Researcher: The target is a helix-turn-helix DNA binding domain protein: MSNYVRLYPWTLKHAAVLELTPRARLAYIELLADVATHPQDHVTEKWLHRLIRKDHREALLAAGLIVRNTDGTYTVVQPSGMYAPLRTPETAAG

The starting minibinder is: SPANLAIIFEFPNGVPSKKEQKKEIRELFRTLIEDSPDDPEFRELLREMGRDQLANADKNRDDFLAYKASQ

Computed backbone of the complex, before any changes:
Amino acid sequence: MSNYVRLYPWTLKHAAVLELTPRARLAYIELLADVATHPQDHVTEKWLHRLIRKDHREALLAAGLIVRNTDGTYTVVQPSGMYAPLRTPETAAG
Amino acid sequence: SPANLAIIFEFPNGVPSKKEQKKEIRELFRTLIEDSPDDPEFRELLREMGRDQLANADKNRDDFLAYKASQ
């Protein structure tokens, strides 16, 4: 069974993703694939550090593509696009 | 390993056609390559990954839909 990464087409066109270096963008795509094999969309710090090198983790945090939760895990975020995403988005605040 | 990665684009109304999957896969790798002008090893990696994803795109889409149907 392959590890599927499910991408919205608009995710790769979002400014937060396009401003990443190409290596960090690929790391983000690979992280999304890894999360898809889990029952939830968050990962432990230990697992994240194993998968993603430090400079890429810092870039993803700064871009809001991963978010540190109060329990020390991380939520992996696929940003809202210009189209209706799978879940009903709130109206864009920006 | 990245060799087991299967990229599937999904819209809110479902998984797009085989033609649209390949279009989105091409665009992804083209953009990554274009944004990496001074990184020849990475550009070669991206070309190899793109070729692999395109060569397997129809199979990966069919397998993904079968997997979803079995859930």

Modeller: All structures and binding outcomes here come from computation rather than experiment.

Researcher: The first step puts tyrosine in place of the binder's Glu10, a strand residue whose backbone hydrogen-bonds to target Leu7. Does that give the target a stronger predicted partner?

Modeller: No, a weaker one, so the start remains the running best. Tyr10 keeps the backbone bond and adds packing against target Tyr8, so the contacts don't explain the drop.

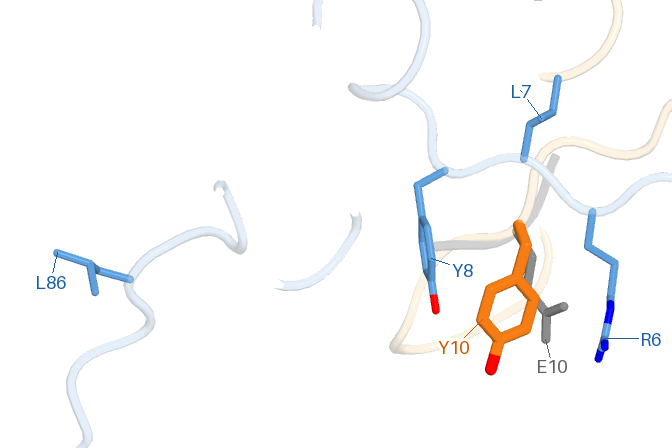
Tyrosine (orange) in place of Glu10 (gray), with target Arg6, Leu7 and Tyr8 in blue. In every panel, a dashed line is a polar contact in that particular model; the description keeps to bonds found in a majority of the models.

Researcher: The binder's loop residue Asn4 makes a backbone hydrogen bond with target Asn3. With leucine in its place, would predicted binding suffer?

Modeller: Yes, badly. No reliable binding arrangement emerges. Leucine has the same backbone groups, so perhaps this loop needs a polar side chain to hold its shape.

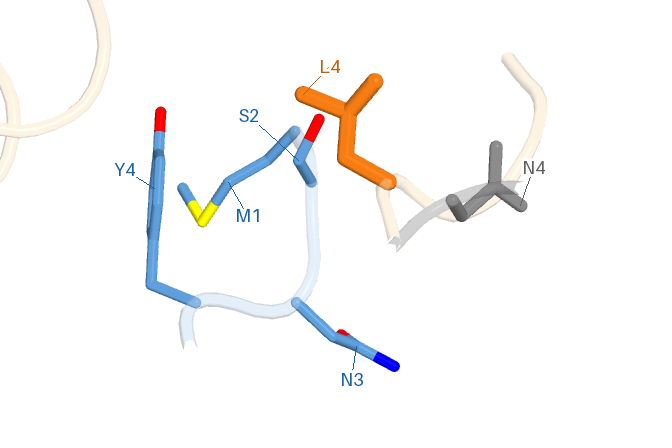
Leucine in place of Asn4, overlaid on the earlier pose, with target Ser2, Asn3 and Tyr4.

Researcher: Next door, Leu5 rests against target Val5. Would a variant with tyrosine in place of Leu5 beat the running best?

Modeller: Probably not; it is predicted to fall far short. The binder can't be placed with confidence. The larger ring may be hard to accommodate in this particular sequence.

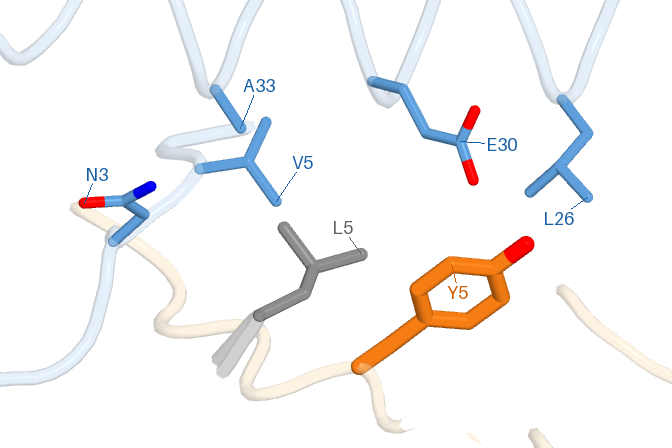
Tyrosine in place of Leu5, overlaid on the earlier pose, with target Asn3, Val5 and Glu30.

Researcher: Ala6, on the binder's strand, makes backbone hydrogen bonds with target Asn3 and Val5 and touches target Tyr4. Does tyrosine in its place make a stronger partner in the model?

Modeller: No, a far weaker one, with no dependable pose. The two chains pair strand to strand here, and a bulky ring probably crowds that pairing.

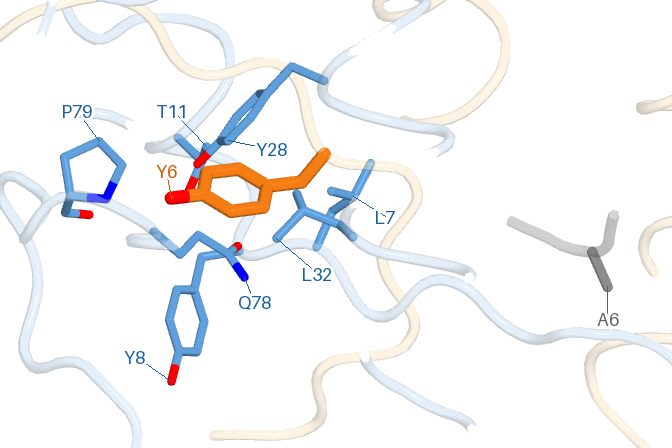
Tyrosine in place of Ala6, overlaid on the earlier pose, with target Leu7, Tyr8 and Tyr28.

Researcher: Take valine in place of that same Ala6, plus leucine in place of Phe9, a strand residue contacting target Leu7, Pro9 and Leu12. Would modelled binding suffer?

Modeller: Yes, severely, and the complex becomes uncertain. Leucine may cover that hydrophobic patch less well than a ring, but this step can't separate the two mutations.

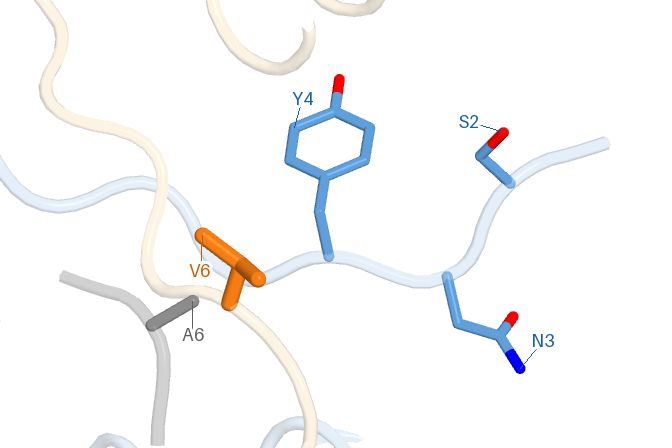
Valine in place of Ala6, with target Ser2, Asn3 and Tyr4.

Researcher: Phe11, in the loop after the binder's strand, lies against target Pro9. Would glycine in its place beat the running best?

Modeller: Most likely, yes; predicted binding improves, and Gly11 is carried forward. It only grazes target Pro9. Binder Phe9 and Glu24 also lose their packing on that proline, and Phe9 leaves target Leu12. However, two salt bridges appear: binder Glu10 with target Arg6, and binder Glu24 with target Lys13. A more flexible loop may let those charges meet.

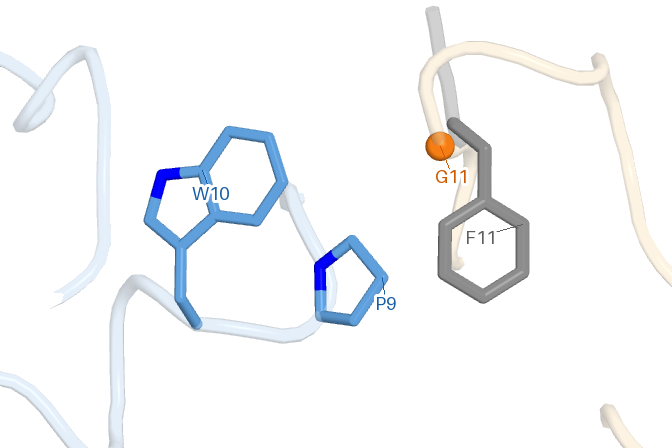
Glycine in place of Phe11, with target Pro9 and Trp10.

Researcher: Now consider asparagine in place of Glu24, which bridges from the binder's first helix to target Lys13, and tyrosine in place of Leu45, a second-helix residue without steady target contact. Is that a stronger predicted partner?

Modeller: No, about an equivalent one, so neither is kept. Asn24 loses the salt bridge, while Tyr45 meets target Leu26 and binder Phe9 regains target Leu12. Added packing may offset the lost attraction.

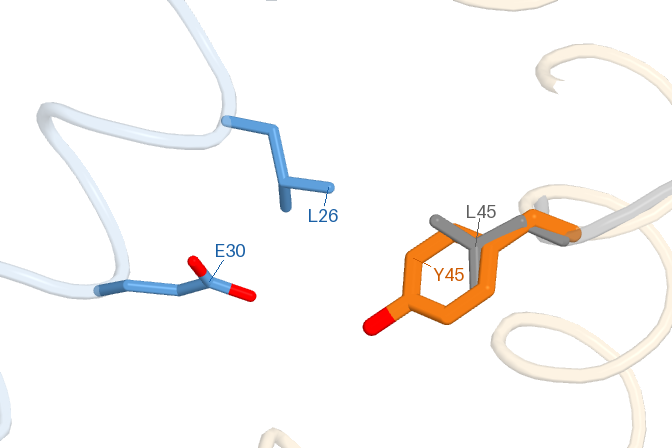
Tyrosine in place of Leu45, with target Leu26 and Glu30.

Researcher: The binder's strand residue Ile7 sits against target Val5. With methionine in its place, would computed binding suffer?

Modeller: Yes, greatly. Met7 merely brushes target Val5, Leu7 and Ile29. Isoleucine branches near the backbone, which suits strands, and probably packs more firmly here than flexible methionine.

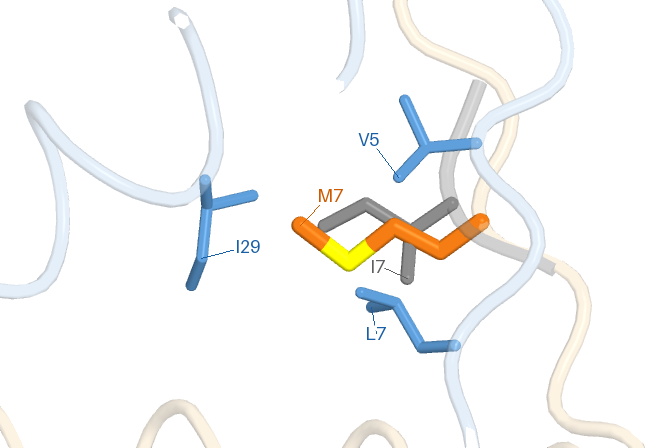
Methionine in place of Ile7, with target Val5, Leu7 and Ile29.

Researcher: Suppose the binder has serine in place of Ala6, beside target Tyr4, and leucine in place of Ser36, a loop residue skimming target Pro22. Would it beat the running best?

Modeller: Probably not; it is expected to fall far short, and its placement is unreliable. A polar serine may suit the target's ring poorly, or leucine may disturb the loop.

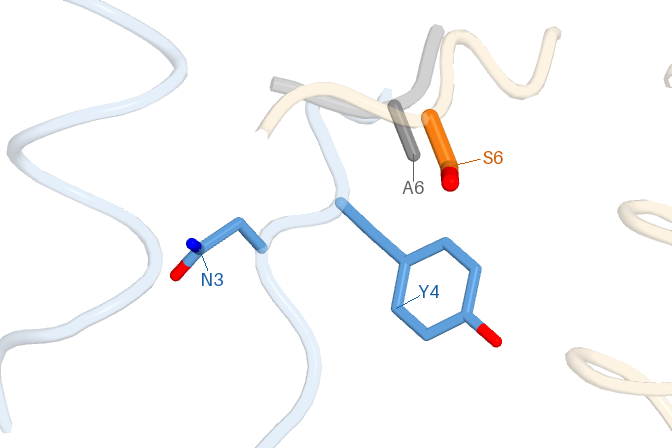
Serine in place of Ala6, with target Asn3 and Tyr4.

Researcher: Ile8, midway along the binder's strand, hydrogen-bonds to the backbone of target Val5 and Leu7. Does proline in its place give a stronger modelled partner?

Modeller: No, a much weaker one, without a credible pose. Proline lacks the backbone amide hydrogen and bends strands, so it likely breaks the pairing.

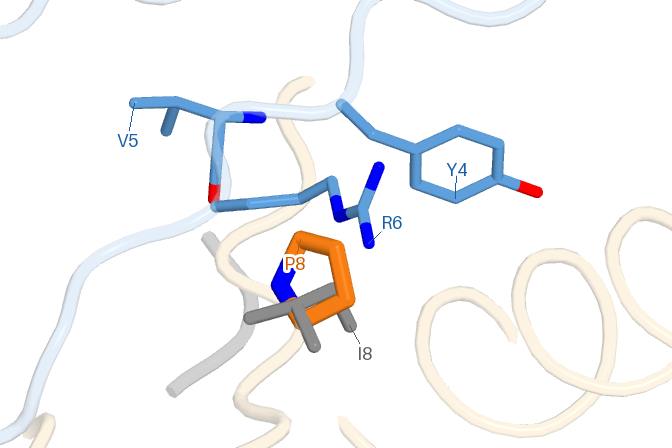
Proline in place of Ile8, overlaid on the earlier pose, with target Tyr4, Val5 and Arg6.

Researcher: Binder Glu24 pairs with target Lys13, and Phe42, in the binder's second helix, covers target Pro22, Arg23 and Leu26. With aspartate in place of Glu24 and glutamine in place of Phe42, would predicted binding suffer?

Modeller: Yes, heavily. The chains find no trustworthy fit. Glutamine gives up a hydrophobic ring, and the shorter aspartate may not reach the lysine; either could be responsible.

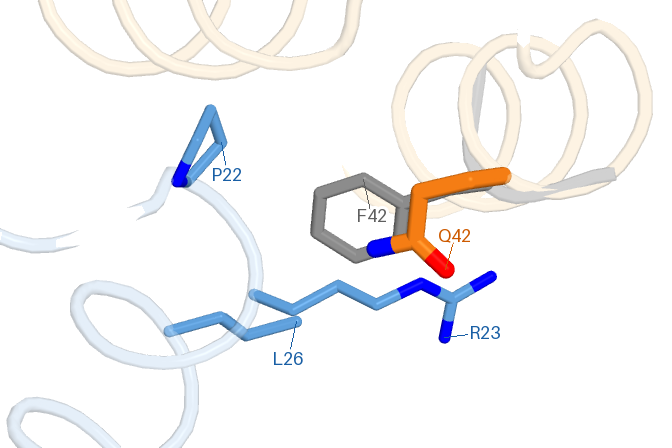
Glutamine in place of Phe42, overlaid on the earlier pose, with target Pro22, Arg23 and Leu26.

Researcher: This step combines valine in place of Ala6, against target Tyr4, with leucine in place of Pro16, a binder loop residue with no lasting target contact. Would it beat the running best?

Modeller: Most likely, yes; modelled binding improves, and both are kept. Val6 retains alanine's backbone bonds and packing, while Leu16 lightly touches target Pro9. Binder Phe9 and Glu24 return to that proline, and binder Pro2 meets target Leu26. Valine may steady the strand, though neither mutation can be credited alone. Its tolerance here suggests that Leu9 was the earlier pair's problem.

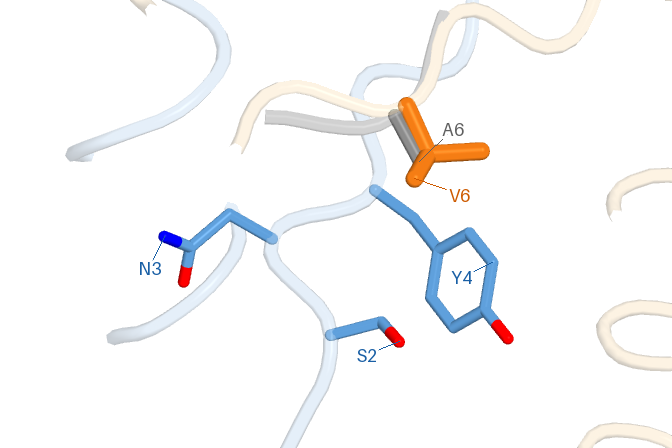
Valine in place of Ala6, with target Ser2, Asn3 and Tyr4.

Researcher: Binder Asn4 now only brushes target Asn3. Does glutamine in its place make a stronger predicted partner?

Modeller: No, a roughly equivalent one, so Asn4 stays. Gln4 makes the same faint contact, and its similar amide probably explains the tolerance.

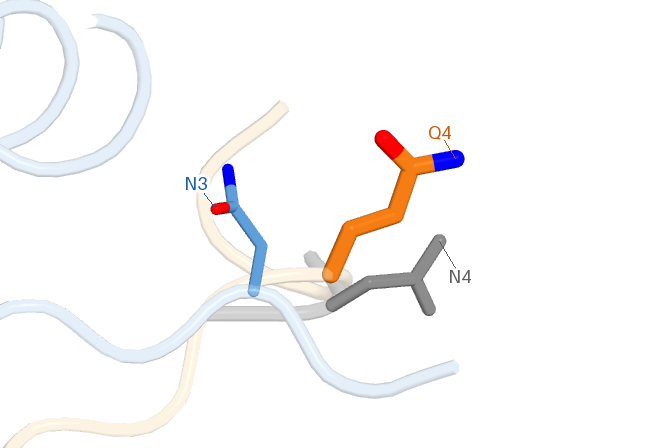
Glutamine in place of Asn4, with target Asn3.

Researcher: Binder Val6 pairs with target Asn3 and Val5, while binder Glu10 bonds to target Leu7 and Arg6. With alanine in place of Val6 and proline in place of Glu10, would modelled binding suffer?

Modeller: Yes, sharply, leaving no convincing complex. Earlier designs accommodate Ala6, so proline is the likelier cause: it can neither donate a backbone hydrogen bond nor form a salt bridge.

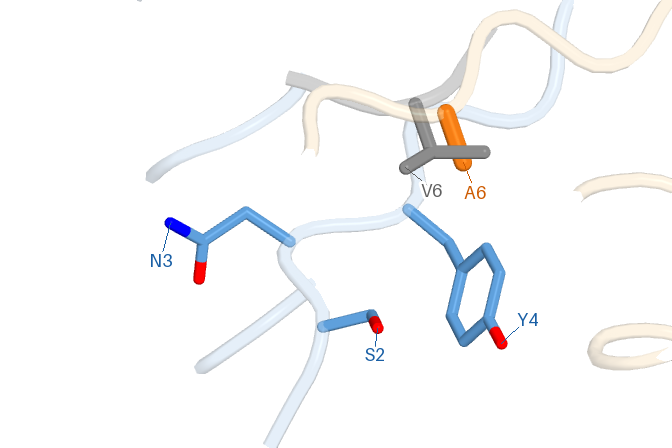
Alanine in place of Val6, overlaid on the earlier pose, with target Ser2, Asn3 and Tyr4.

Researcher: Binder Leu5 now skims target Asn3, Val5, Ile29 and Ala33, and binder Phe9 contacts target Leu7, Pro9 and Leu12. Would isoleucine in place of Leu5, with asparagine in place of Phe9, beat the running best?

Modeller: Probably not; the prediction puts it far behind, with an uncertain pose. A small polar residue on that hydrophobic patch is a plausible cause, though isoleucine may contribute.

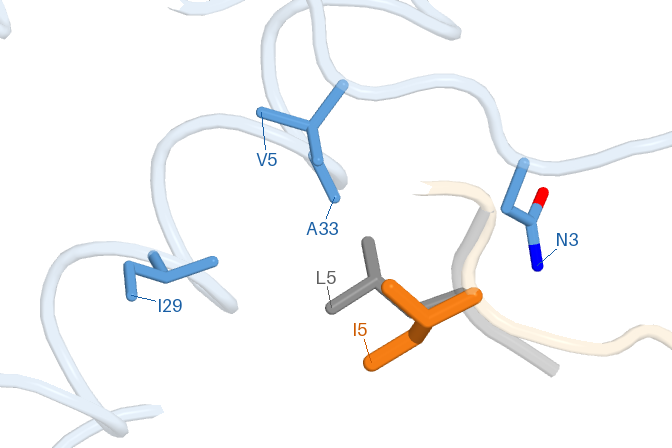
Isoleucine in place of Leu5, overlaid on the earlier pose, with target Val5, Ile29 and Ala33.

Researcher: Lys68, in the binder's second helix, sits near target Arg6, another positive charge. Does glutamine in its place give a stronger computed partner?

Modeller: No, a comparable one, so Lys68 stays. Gln68 hardly reaches the arginine. Any repulsion it relieves is probably small.

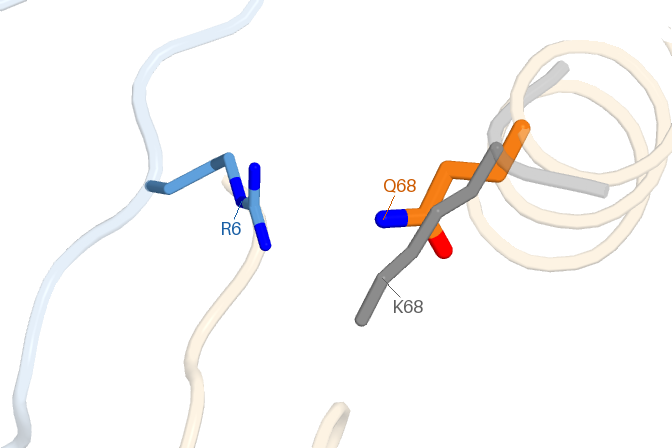
Glutamine in place of Lys68, with target Arg6.

Researcher: Binder Leu5 still makes only those light contacts around target Val5 and Ile29. With tyrosine in its place in the running best, would predicted binding suffer?

Modeller: No, it would actually improve, and Tyr5 is kept. It packs against target Asn3, Val5, Ile29, Glu30 and Ala33, spanning strand and helix, although binder Pro2 leaves target Leu26 and binder Glu24 leaves target Pro9. The same mutation fares far worse in the starting design, so some combination of Val6, Gly11 and Leu16 presumably lets the ring fit.

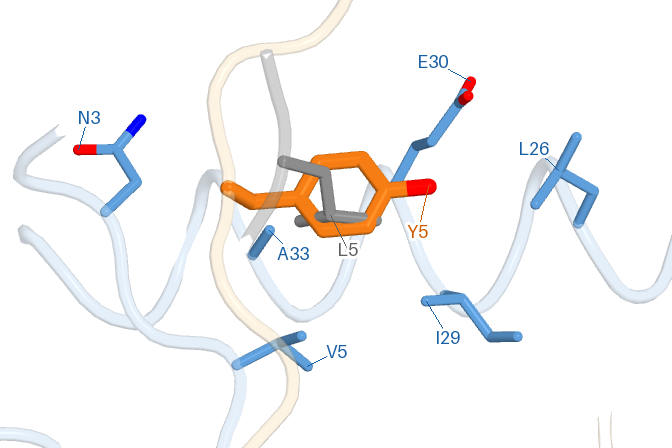
Tyrosine in place of Leu5, with target Asn3, Val5, Ile29, Glu30 and Ala33.

Researcher: Binder Glu10 forms a salt bridge with target Arg6, and Asp35, in the binder's first helix, packs and pairs with target Arg25. Would arginine in place of Glu10, with tyrosine in place of Asp35, beat the running best?

Modeller: Probably not; it is predicted to fall far short, with no reliable arrangement. Both acids disappear and a positive charge likely faces target Arg6, but each mutation's share is unknown.

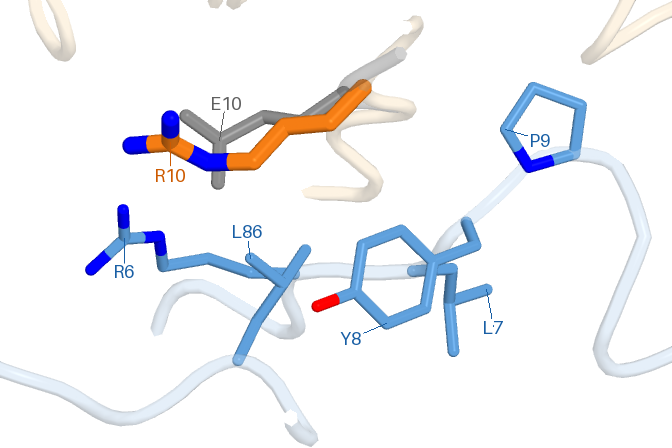
Arginine in place of Glu10, overlaid on the earlier pose, with target Arg6, Leu7 and Tyr8.

Researcher: Which design comes out best overall?

Modeller: The one carrying Tyr5, Val6, Gly11 and Leu16, which has a confidently modelled interface and is predicted to bind far better than the start: SPANYVIIFEGPNGVLSKKEQKKEIRELFRTLIEDSPDDPEFRELLREMGRDQLANADKNRDDFLAYKASQ

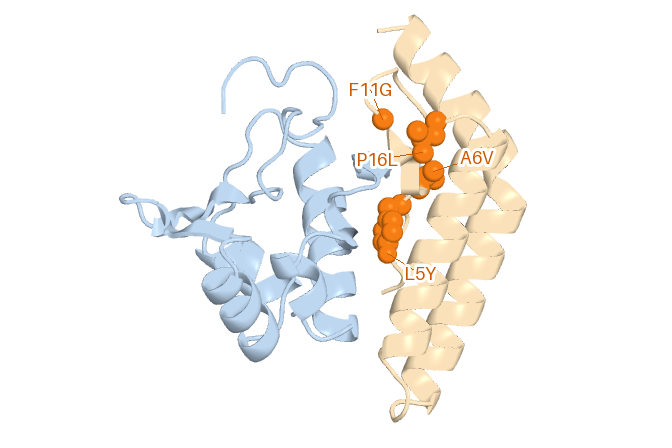
The final complex, with the target pale blue, the binder pale orange and side chains differing from the start as orange spheres.

Researcher: What does this target want from a binder?

Modeller: The predictions favor a strand whose positions 6, 8 and 10 hydrogen-bond to the backbone of target Asn3, Val5 and Leu7. On the binder, they favor a compact nonpolar residue at 6, isoleucine at 7 and probably phenylalanine at 9. The flanking loops do best with an amide at 4, glycine at 11 and, given the other retained mutations, tyrosine at 5.

The binder's hydrophobic Leu28, Leu32, Phe42 and Met49 cover the target's helices, and its Phe64 and Tyr67 meet target Tyr4, though none is tested alone. Its acidic Glu10, Glu24, Asp35 and Asp39 pair with target Arg6, Lys13, Arg25 and Arg23, respectively.

The predictions argue against proline in the binder's strand, leucine at 4, tyrosine at 6 or 10, and methionine at 7. Paired mutations also caution, less firmly, against polar replacements for Phe9 or Phe42 and against removing the acids that face the target's arginines.